# Fitting an antibody to an Aeromonas acyltransferase family protein

How does an antibody grip a surface rich in carboxylates and amides, groups that water already solvates well? That is the problem at this site on a lecithin retinol acyltransferase family protein from Aeromonas. All structures and outcomes here are computed predictions, not laboratory measurements.

Target sequence: MPLLQPGDHLVSPRTGYQHHGLYLGDHQVIHYQGFSAGELSGQITITSLAEFCQEHDYHIQHHETRAYNREDSMDRAYSRLGETHYSTLFNNCEHFVLWCIVSPPM

Starting antibody Fv: VH: EVQLVQSGAEVKKPGESLKISCKGSGYNFTRLYIGWVRQMPGKGLEWMGDIIPANGRTTYSEKFKVQVTISADKSISTAYLQWSSLKASDTAMYYCARMPSFYVLSTKSEENYWGQGTLVTVSS VL: DIVMTQTPLSLSVTPGQPASISCRSSQSLLNSYGFNMLHWYLQKPGQSPQLLIYKASNLASGVPDRFSGSGSGTDFTLKISRVEAEDVGVYYCSQSVQKPQTFGQGTKVEIK

Backbone model:
Amino acid sequence: MPLLQPGDHLVSPRTGYQHHGLYLGDHQVIHYQGFSAGELSGQITITSLAEFCQEHDYHIQHHETRAYNREDSMDRAYSRLGETHYSTLFNNCEHFVLWCIVSPPM
Amino acid sequence: EVQLVQSGAEVKKPGESLKISCKGSGYNFTRLYIGWVRQMPGKGLEWMGDIIPANGRTTYSEKFKVQVTISADKSISTAYLQWSSLKASDTAMYYCARMPSFYVLSTKSEENYWGQGTLVTVSS
Amino acid sequence: DIVMTQTPLSLSVTPGQPASISCRSSQSLLNSYGFNMLHWYLQKPGQSPQLLIYKASNLASGVPDRFSGSGSGTDFTLKISRVEAEDVGVYYCSQSVQKPQTFGQGTKVEIK
């Protein structure tokens, strides 16, 4: 198993969608946490890795090109901690992590 | 090694303004939030509000939202609590703190750091 | 706002004897992940509050194991198996399941 590093993009499967988060180190993950996929209001929250996974597996999504290095990606994530009014898109959790790492702008 | 160091005690008169500070060290100041807690003499603890220094977002208890302003200057790792016009009823101890919160559900020990407190006395 | 009610408000305990403090909330403190977002603090005389127990039953780092927490939903208990002189102070429960965060009134523990 590759070792987790701060700034890693984590993906954990769910029924009918995948959940995305940014690893902060020390078993912590920052992610858009909702009650269910895309239907309820959520918040950008820091949880444990175990709470992020909810008894599911996870994998590291690799990025060949990053617009923001690992430290900058984490700083971007923290800049949105507690945010509740996010995009109305179904994949808000993925959009958040991609915003931290690659977009916008690319 | 994580520390929150607050500005010193203040003695003020009603109607005066005041800004007290809370300087964080030993961690990346922009990577968590800072809460403010009031303790009136001989009374319990009251959460006043918080700030996320990375973006300046504030949340206030309804009781305090028109009475104080919470701000931060991340370039000097400092959060502030400010009154535009003090009242005698503002006499209290004020703490800044990192504590378990709605935003952070982790079990890390970093979630429990309190400043030493700033005593504010407002009297004529 | 979630109202946190502590009982008793004051305790006088003989050294070495157990003590128990109750905290009741006006609403459930379970979050969507099933964790009880209930925390216990001790404020010793002249000091800032310090965390003892987080998420109802987890002992904070450096806290002696004579402290324990239990409960779920709306009813929570802090126990001290053998009270020592350094345990004197005011104990507060608090919740962080919803904004605004709120504290109980405090329970003053003194040595008899």

Numbering is sequential along each chain, not by an antibody scheme. Each trial mutates the working design, the best so far, and is compared with it.

## Heavy-chain CDR-H1 and CDR-H2

Is heavy-chain Leu32 to Gly affinity-enhancing, affinity-reducing or neutral? Affinity-enhancing, by prediction. Leucine makes no lasting contact with the target, whereas glycine grazes target Tyr78 and Leu81. Removing the side chain may let CDR-H1 settle closer to them. Glycine enters the working design.

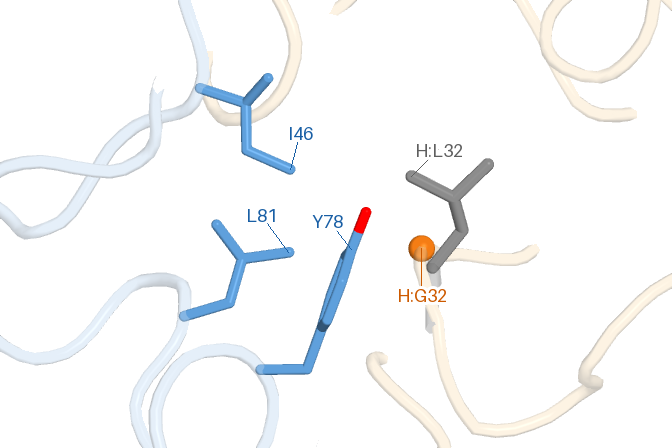
Heavy-chain Leu32 to Gly, with the old side chain gray, the new residue orange, and target Ile46, Tyr78 and Leu81 blue. Throughout, dashed lines are the polar contacts of just the one model drawn; the description keeps to bonds found in a majority of the models.

Is there any binding benefit from heavy-chain Gly32 to Asp with heavy-chain Ala54 to Leu? None: the pair is a predicted liability. Leucine extends alanine's contact with target Tyr78 to Asp75 and Ser79, but aspartate loses glycine's faint contacts, and heavy-chain Asn55 loses its hydrogen bond to the target Leu81 backbone. Either mutation could be responsible, and neither is kept.

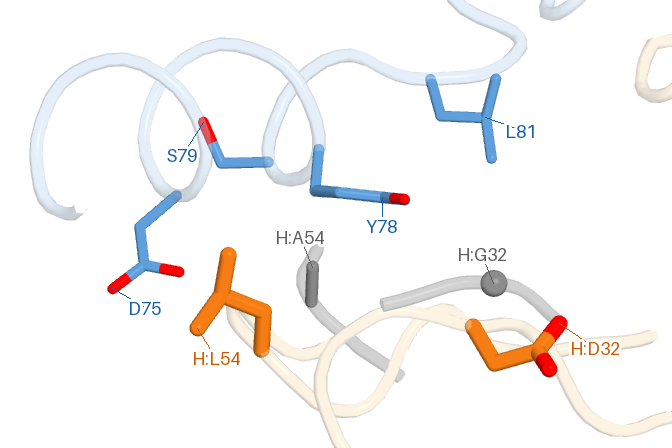
Heavy-chain Gly32 to Asp and Ala54 to Leu, with target Asp75, Tyr78, Ser79 and Leu81.

## Light-chain CDR-L1

Is light-chain Phe35 to Ser harmful or helpful? Helpful, the prediction says. Phenylalanine rests against target Glu51, while serine hydrogen-bonds to it. A hydroxyl probably suits that carboxylate better than a nonpolar ring does. Serine is carried forward.

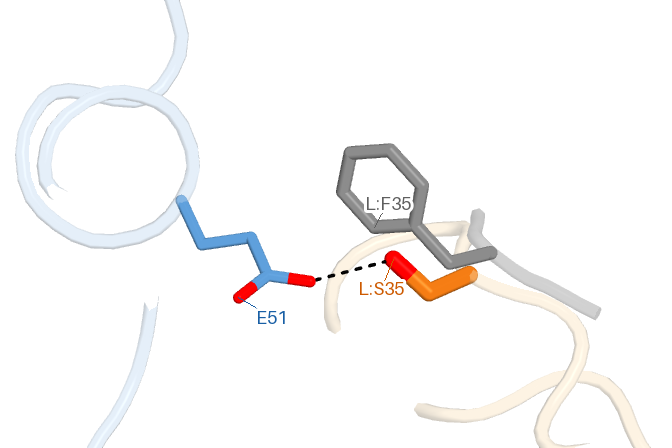
Light-chain Phe35 to Ser beside target Glu51.

How would you characterise the binding outcome of light-chain Ser32 to Gly with light-chain Tyr33 to Arg? Predicted binding is greatly impaired. Tyrosine lies across target His31, Gln33, Thr47, Glu51 and Gln54, of which arginine retains only Glu51. Glycine trades serine's glancing contact with target Gln54 for one with Ala37. Lost ring packing is a plausible cause, though this trial cannot separate the mutations. Both are dropped.

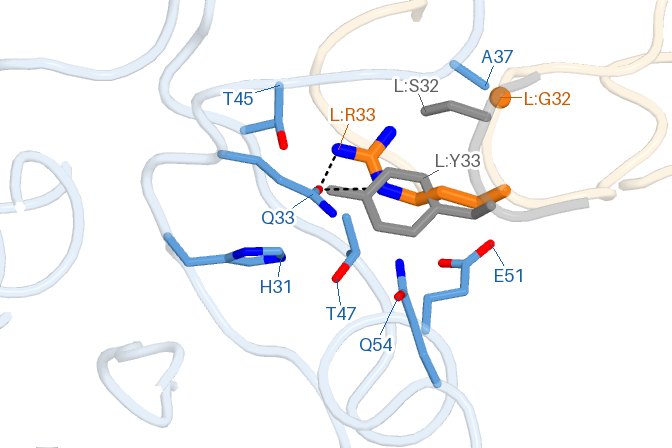
Light-chain Ser32 to Gly and Tyr33 to Arg, with target His31, Gln33, Ala37, Thr47, Glu51 and Gln54.

## CDR-H3 and the loops around it

How would you classify heavy-chain Ser106 to Ala: affinity-enhancing, affinity-reducing or neutral? Neutral, as modelled. Both residues sit against target Thr47 and Ser48, and a hydrogen bond from serine's backbone to target Gln28 gives way to packing. The hydroxyl seems to contribute little. The working design keeps serine.

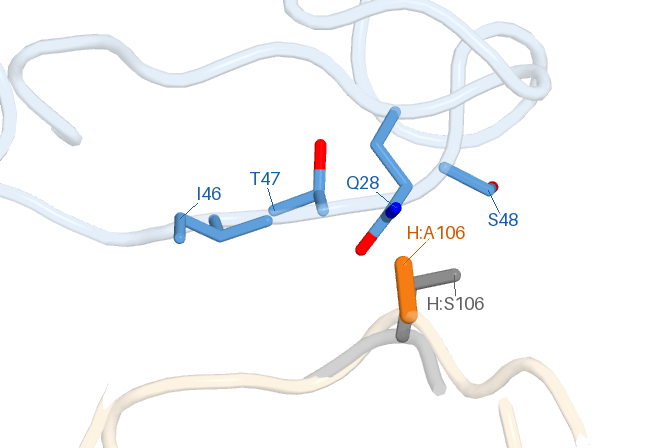
Heavy-chain Ser106 to Ala, with target Gln28, Thr47 and Ser48.

Does heavy-chain Arg31 to Tyr bring any binding benefit? No, it is a large predicted liability. Arginine forms salt bridges with target Glu71 and Asp75, hydrogen-bonds to the Glu71 backbone, and leans on target Met74 and Tyr78. The variant cannot be placed reliably, so its contacts are unknown, but a neutral ring could not replace those charge pairs. Arginine stays.

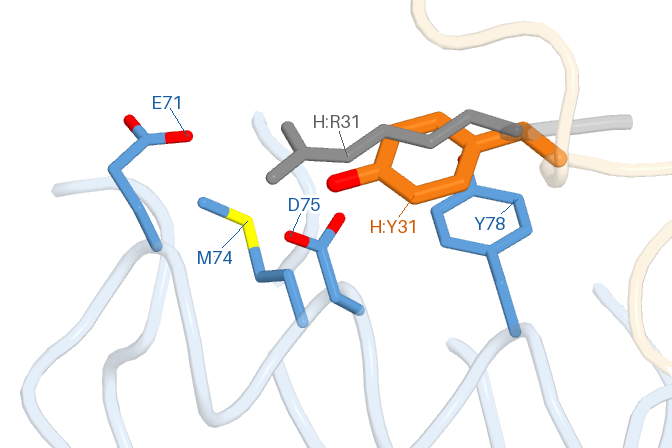
Heavy-chain Arg31 to Tyr, laid onto the working design's pose, with target Glu71, Met74, Asp75 and Tyr78.

Does heavy-chain Gly32 to Phe harm or help? It harms predicted binding. The ring only brushes target Tyr78, the faint contact with target Leu81 disappears, and light-chain Tyr33 comes away from target His31. Together with the leucine result, this suggests that bulk at this position disturbs how the antibody sits. Glycine remains.

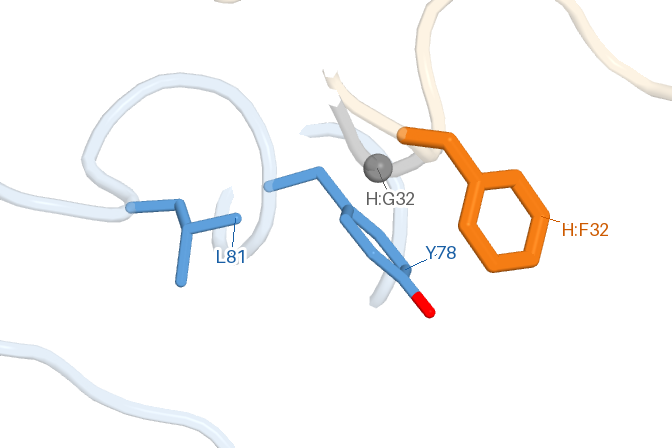
Heavy-chain Gly32 to Phe near target Tyr78 and Leu81.

What is the binding outcome of heavy-chain Lys108 to Thr with heavy-chain Glu111 to Tyr? Severely impaired binding, as computed. Lysine lies against target Asp26 and Gln28 and hydrogen-bonds to the latter, which glutamate also grazes. Neither replacement holds a contact. The antibody shifts, making new contacts with target Gln43 and Thr45 but losing packing at Ile46 and Gly82, along with the backbone hydrogen bond between heavy-chain Leu105 and target Ile46. The original pair may help position CDR-H3, although their separate roles are unresolved. Both stay.

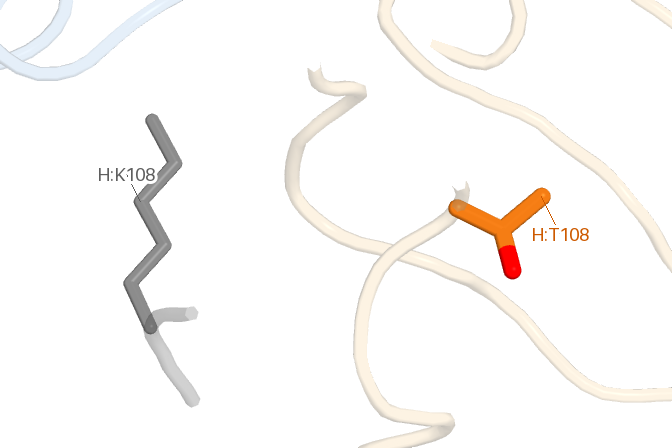
Heavy-chain Lys108 to Thr, with the old binder laid onto the new pose and no target residue close enough to draw.

Would you class heavy-chain Arg31 to Leu as enhancing affinity, reducing it or neutral? It sharply reduces predicted affinity and is not kept. As with tyrosine, no dependable pose emerges. Leucine offers nonpolar surface but no charge for target Glu71 and Asp75, which suggests that packing alone is insufficient here.

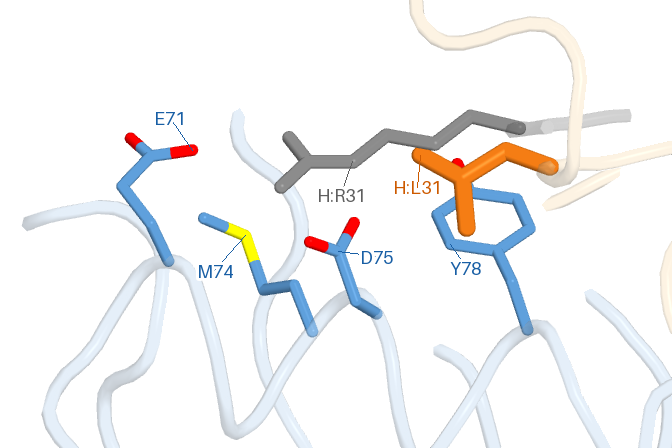
Heavy-chain Arg31 to Leu, laid onto the working design's pose, with target Glu71, Met74, Asp75 and Tyr78.

Is any binding benefit expected from light-chain Tyr33 to Gln? None; it is modelled as a liability. The new glutamine touches target Gln33 and hydrogen-bonds to target Gln54, but gives up target His31, Thr47 and Glu51. The hydrogen bond apparently cannot repay the loss of a broad aromatic face. Tyrosine is retained.

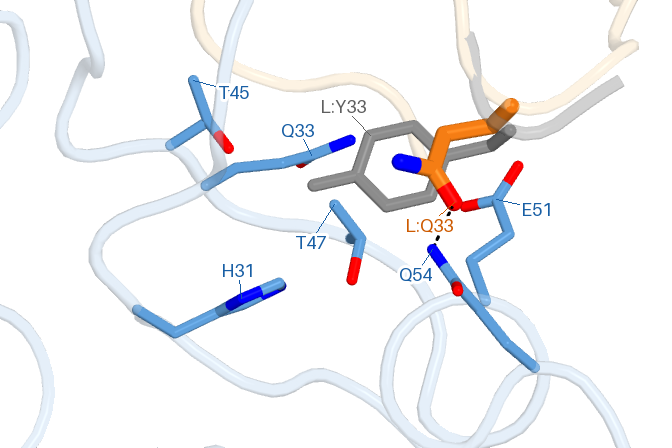
Light-chain Tyr33 to Gln, with target His31, Gln33, Thr47, Glu51 and Gln54.

Is heavy-chain Arg31 to Met with light-chain Tyr33 to Asn harmful or helpful? Very harmful, by prediction. The antibody adopts a different pose: methionine meets target Glu83 instead of arginine's helical partners, and asparagine leaves tyrosine's patch to skim target Ser103 and Pro104. Two anchors seem to be lost at once, with neither share isolated. The working design is unchanged.

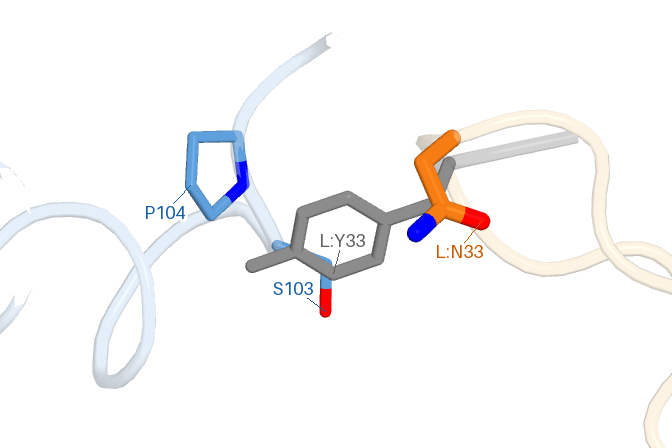
Light-chain Tyr33 to Asn near target Ser103 and Pro104, with the old binder laid onto the new pose.

How does binding fare after heavy-chain Phe102 to Tyr with heavy-chain Thr107 to Leu? Predicted binding improves. Tyrosine packs against target Gln43, to which phenylalanine's backbone formed a hydrogen bond. Threonine grazes target Gln28, while leucine has no persistent partner. These small differences do not explain the gain, and neither mutation can be credited alone. Both join the working design.

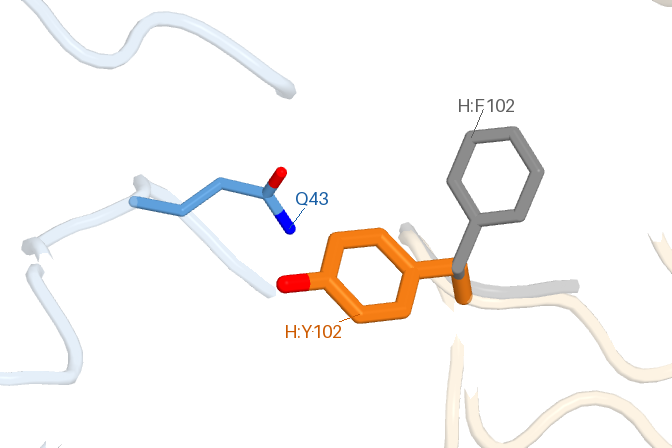
Heavy-chain Phe102 to Tyr beside target Gln43.

Is the heavy-chain Leu105 to Thr variant affinity-enhancing, affinity-reducing or neutral? Affinity-reducing, as computed. Threonine preserves the backbone pairing with target Ile46 and adds a hydrogen bond to target Glu51, but loses leucine's packing against target Thr45 and Thr47. Nearby, heavy-chain Lys108 gains a salt bridge with target Asp26, and heavy-chain Glu110 moves clear of that like charge, while heavy-chain Ser106 and Glu111 lose hydrogen bonds to target Gln28. The losses probably outweigh the improved electrostatics. Leucine stays.

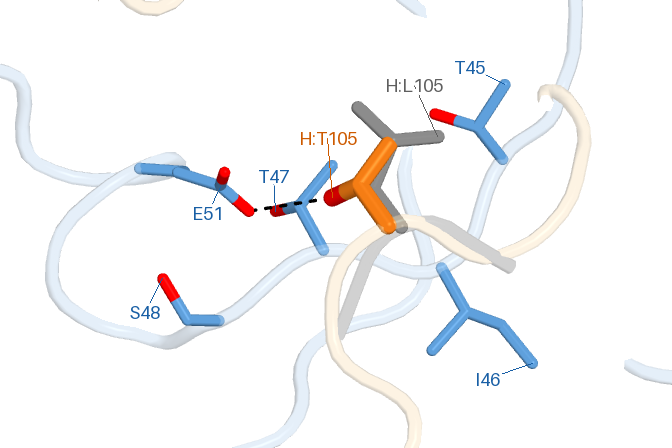
Heavy-chain Leu105 to Thr, with target Thr45, Ile46, Thr47 and Glu51.

Does binding benefit from heavy-chain Asn55 to Ser? No, the predicted cost is large, and asparagine is kept. Asparagine hydrogen-bonds to the backbone of target Ser79 and Leu81 and rests against Ser79. The variant yields no trustworthy pose; serine may be too short to bridge those backbone groups.

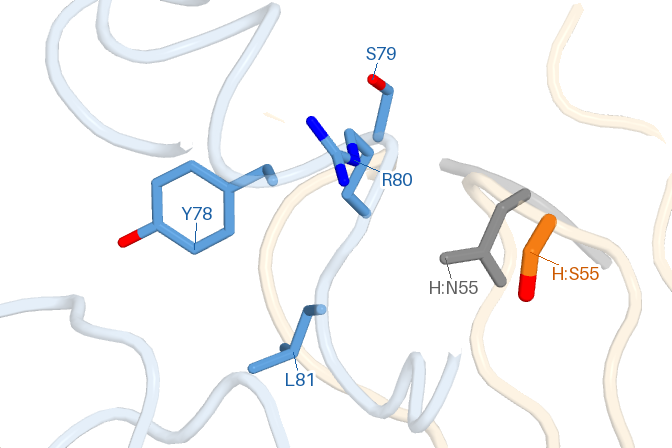
Heavy-chain Asn55 to Ser, laid onto the working design's pose, with target Tyr78, Ser79, Arg80 and Leu81.

## The whole interface

The best design combines heavy-chain Leu32 to Gly, Phe102 to Tyr and Thr107 to Leu with light-chain Phe35 to Ser. It is predicted to bind far better than the start, and its interface is modelled with confidence.

Final sequence: VH: EVQLVQSGAEVKKPGESLKISCKGSGYNFTRGYIGWVRQMPGKGLEWMGDIIPANGRTTYSEKFKVQVTISADKSISTAYLQWSSLKASDTAMYYCARMPSYYVLSLKSEENYWGQGTLVTVSS VL: DIVMTQTPLSLSVTPGQPASISCRSSQSLLNSYGSNMLHWYLQKPGQSPQLLIYKASNLASGVPDRFSGSGSGTDFTLKISRVEAEDVGVYYCSQSVQKPQTFGQGTKVEIK

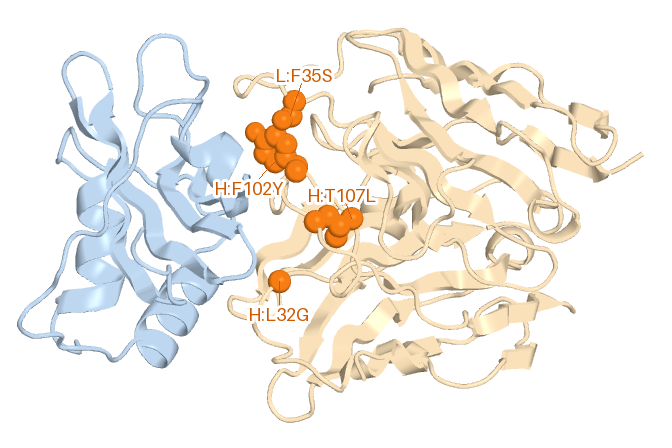
The final complex, with the target pale blue, the binder pale orange, and side chains that differ from the start as orange spheres.

Along the target's helix and the loop after it, the predictions favor a long, positive side chain at heavy-chain Arg31 for target Glu71 and Asp75, no side chain at heavy-chain Gly32, and an amide at heavy-chain Asn55 to meet the target backbone.

At the target's strands, they favor backbone pairing of heavy-chain Tyr103 and Leu105 with target Ile46, with the nonpolar leucine covering the flanking threonines. Heavy-chain Lys108 with Glu111, and Tyr102 with Leu107, are supported only as pairs, while heavy-chain position 106 accepts serine or alanine. Around target Glu51, the preferred partners are a broad aromatic ring at light-chain Tyr33 and a small hydroxyl at light-chain Ser35, alongside an untested salt bridge from light-chain Lys55.

The predictions argue against neutralising heavy-chain Arg31, adding bulk at heavy-chain Gly32, shortening heavy-chain Asn55, or trading the packing of heavy-chain Leu105 or light-chain Tyr33 for a hydrogen bond.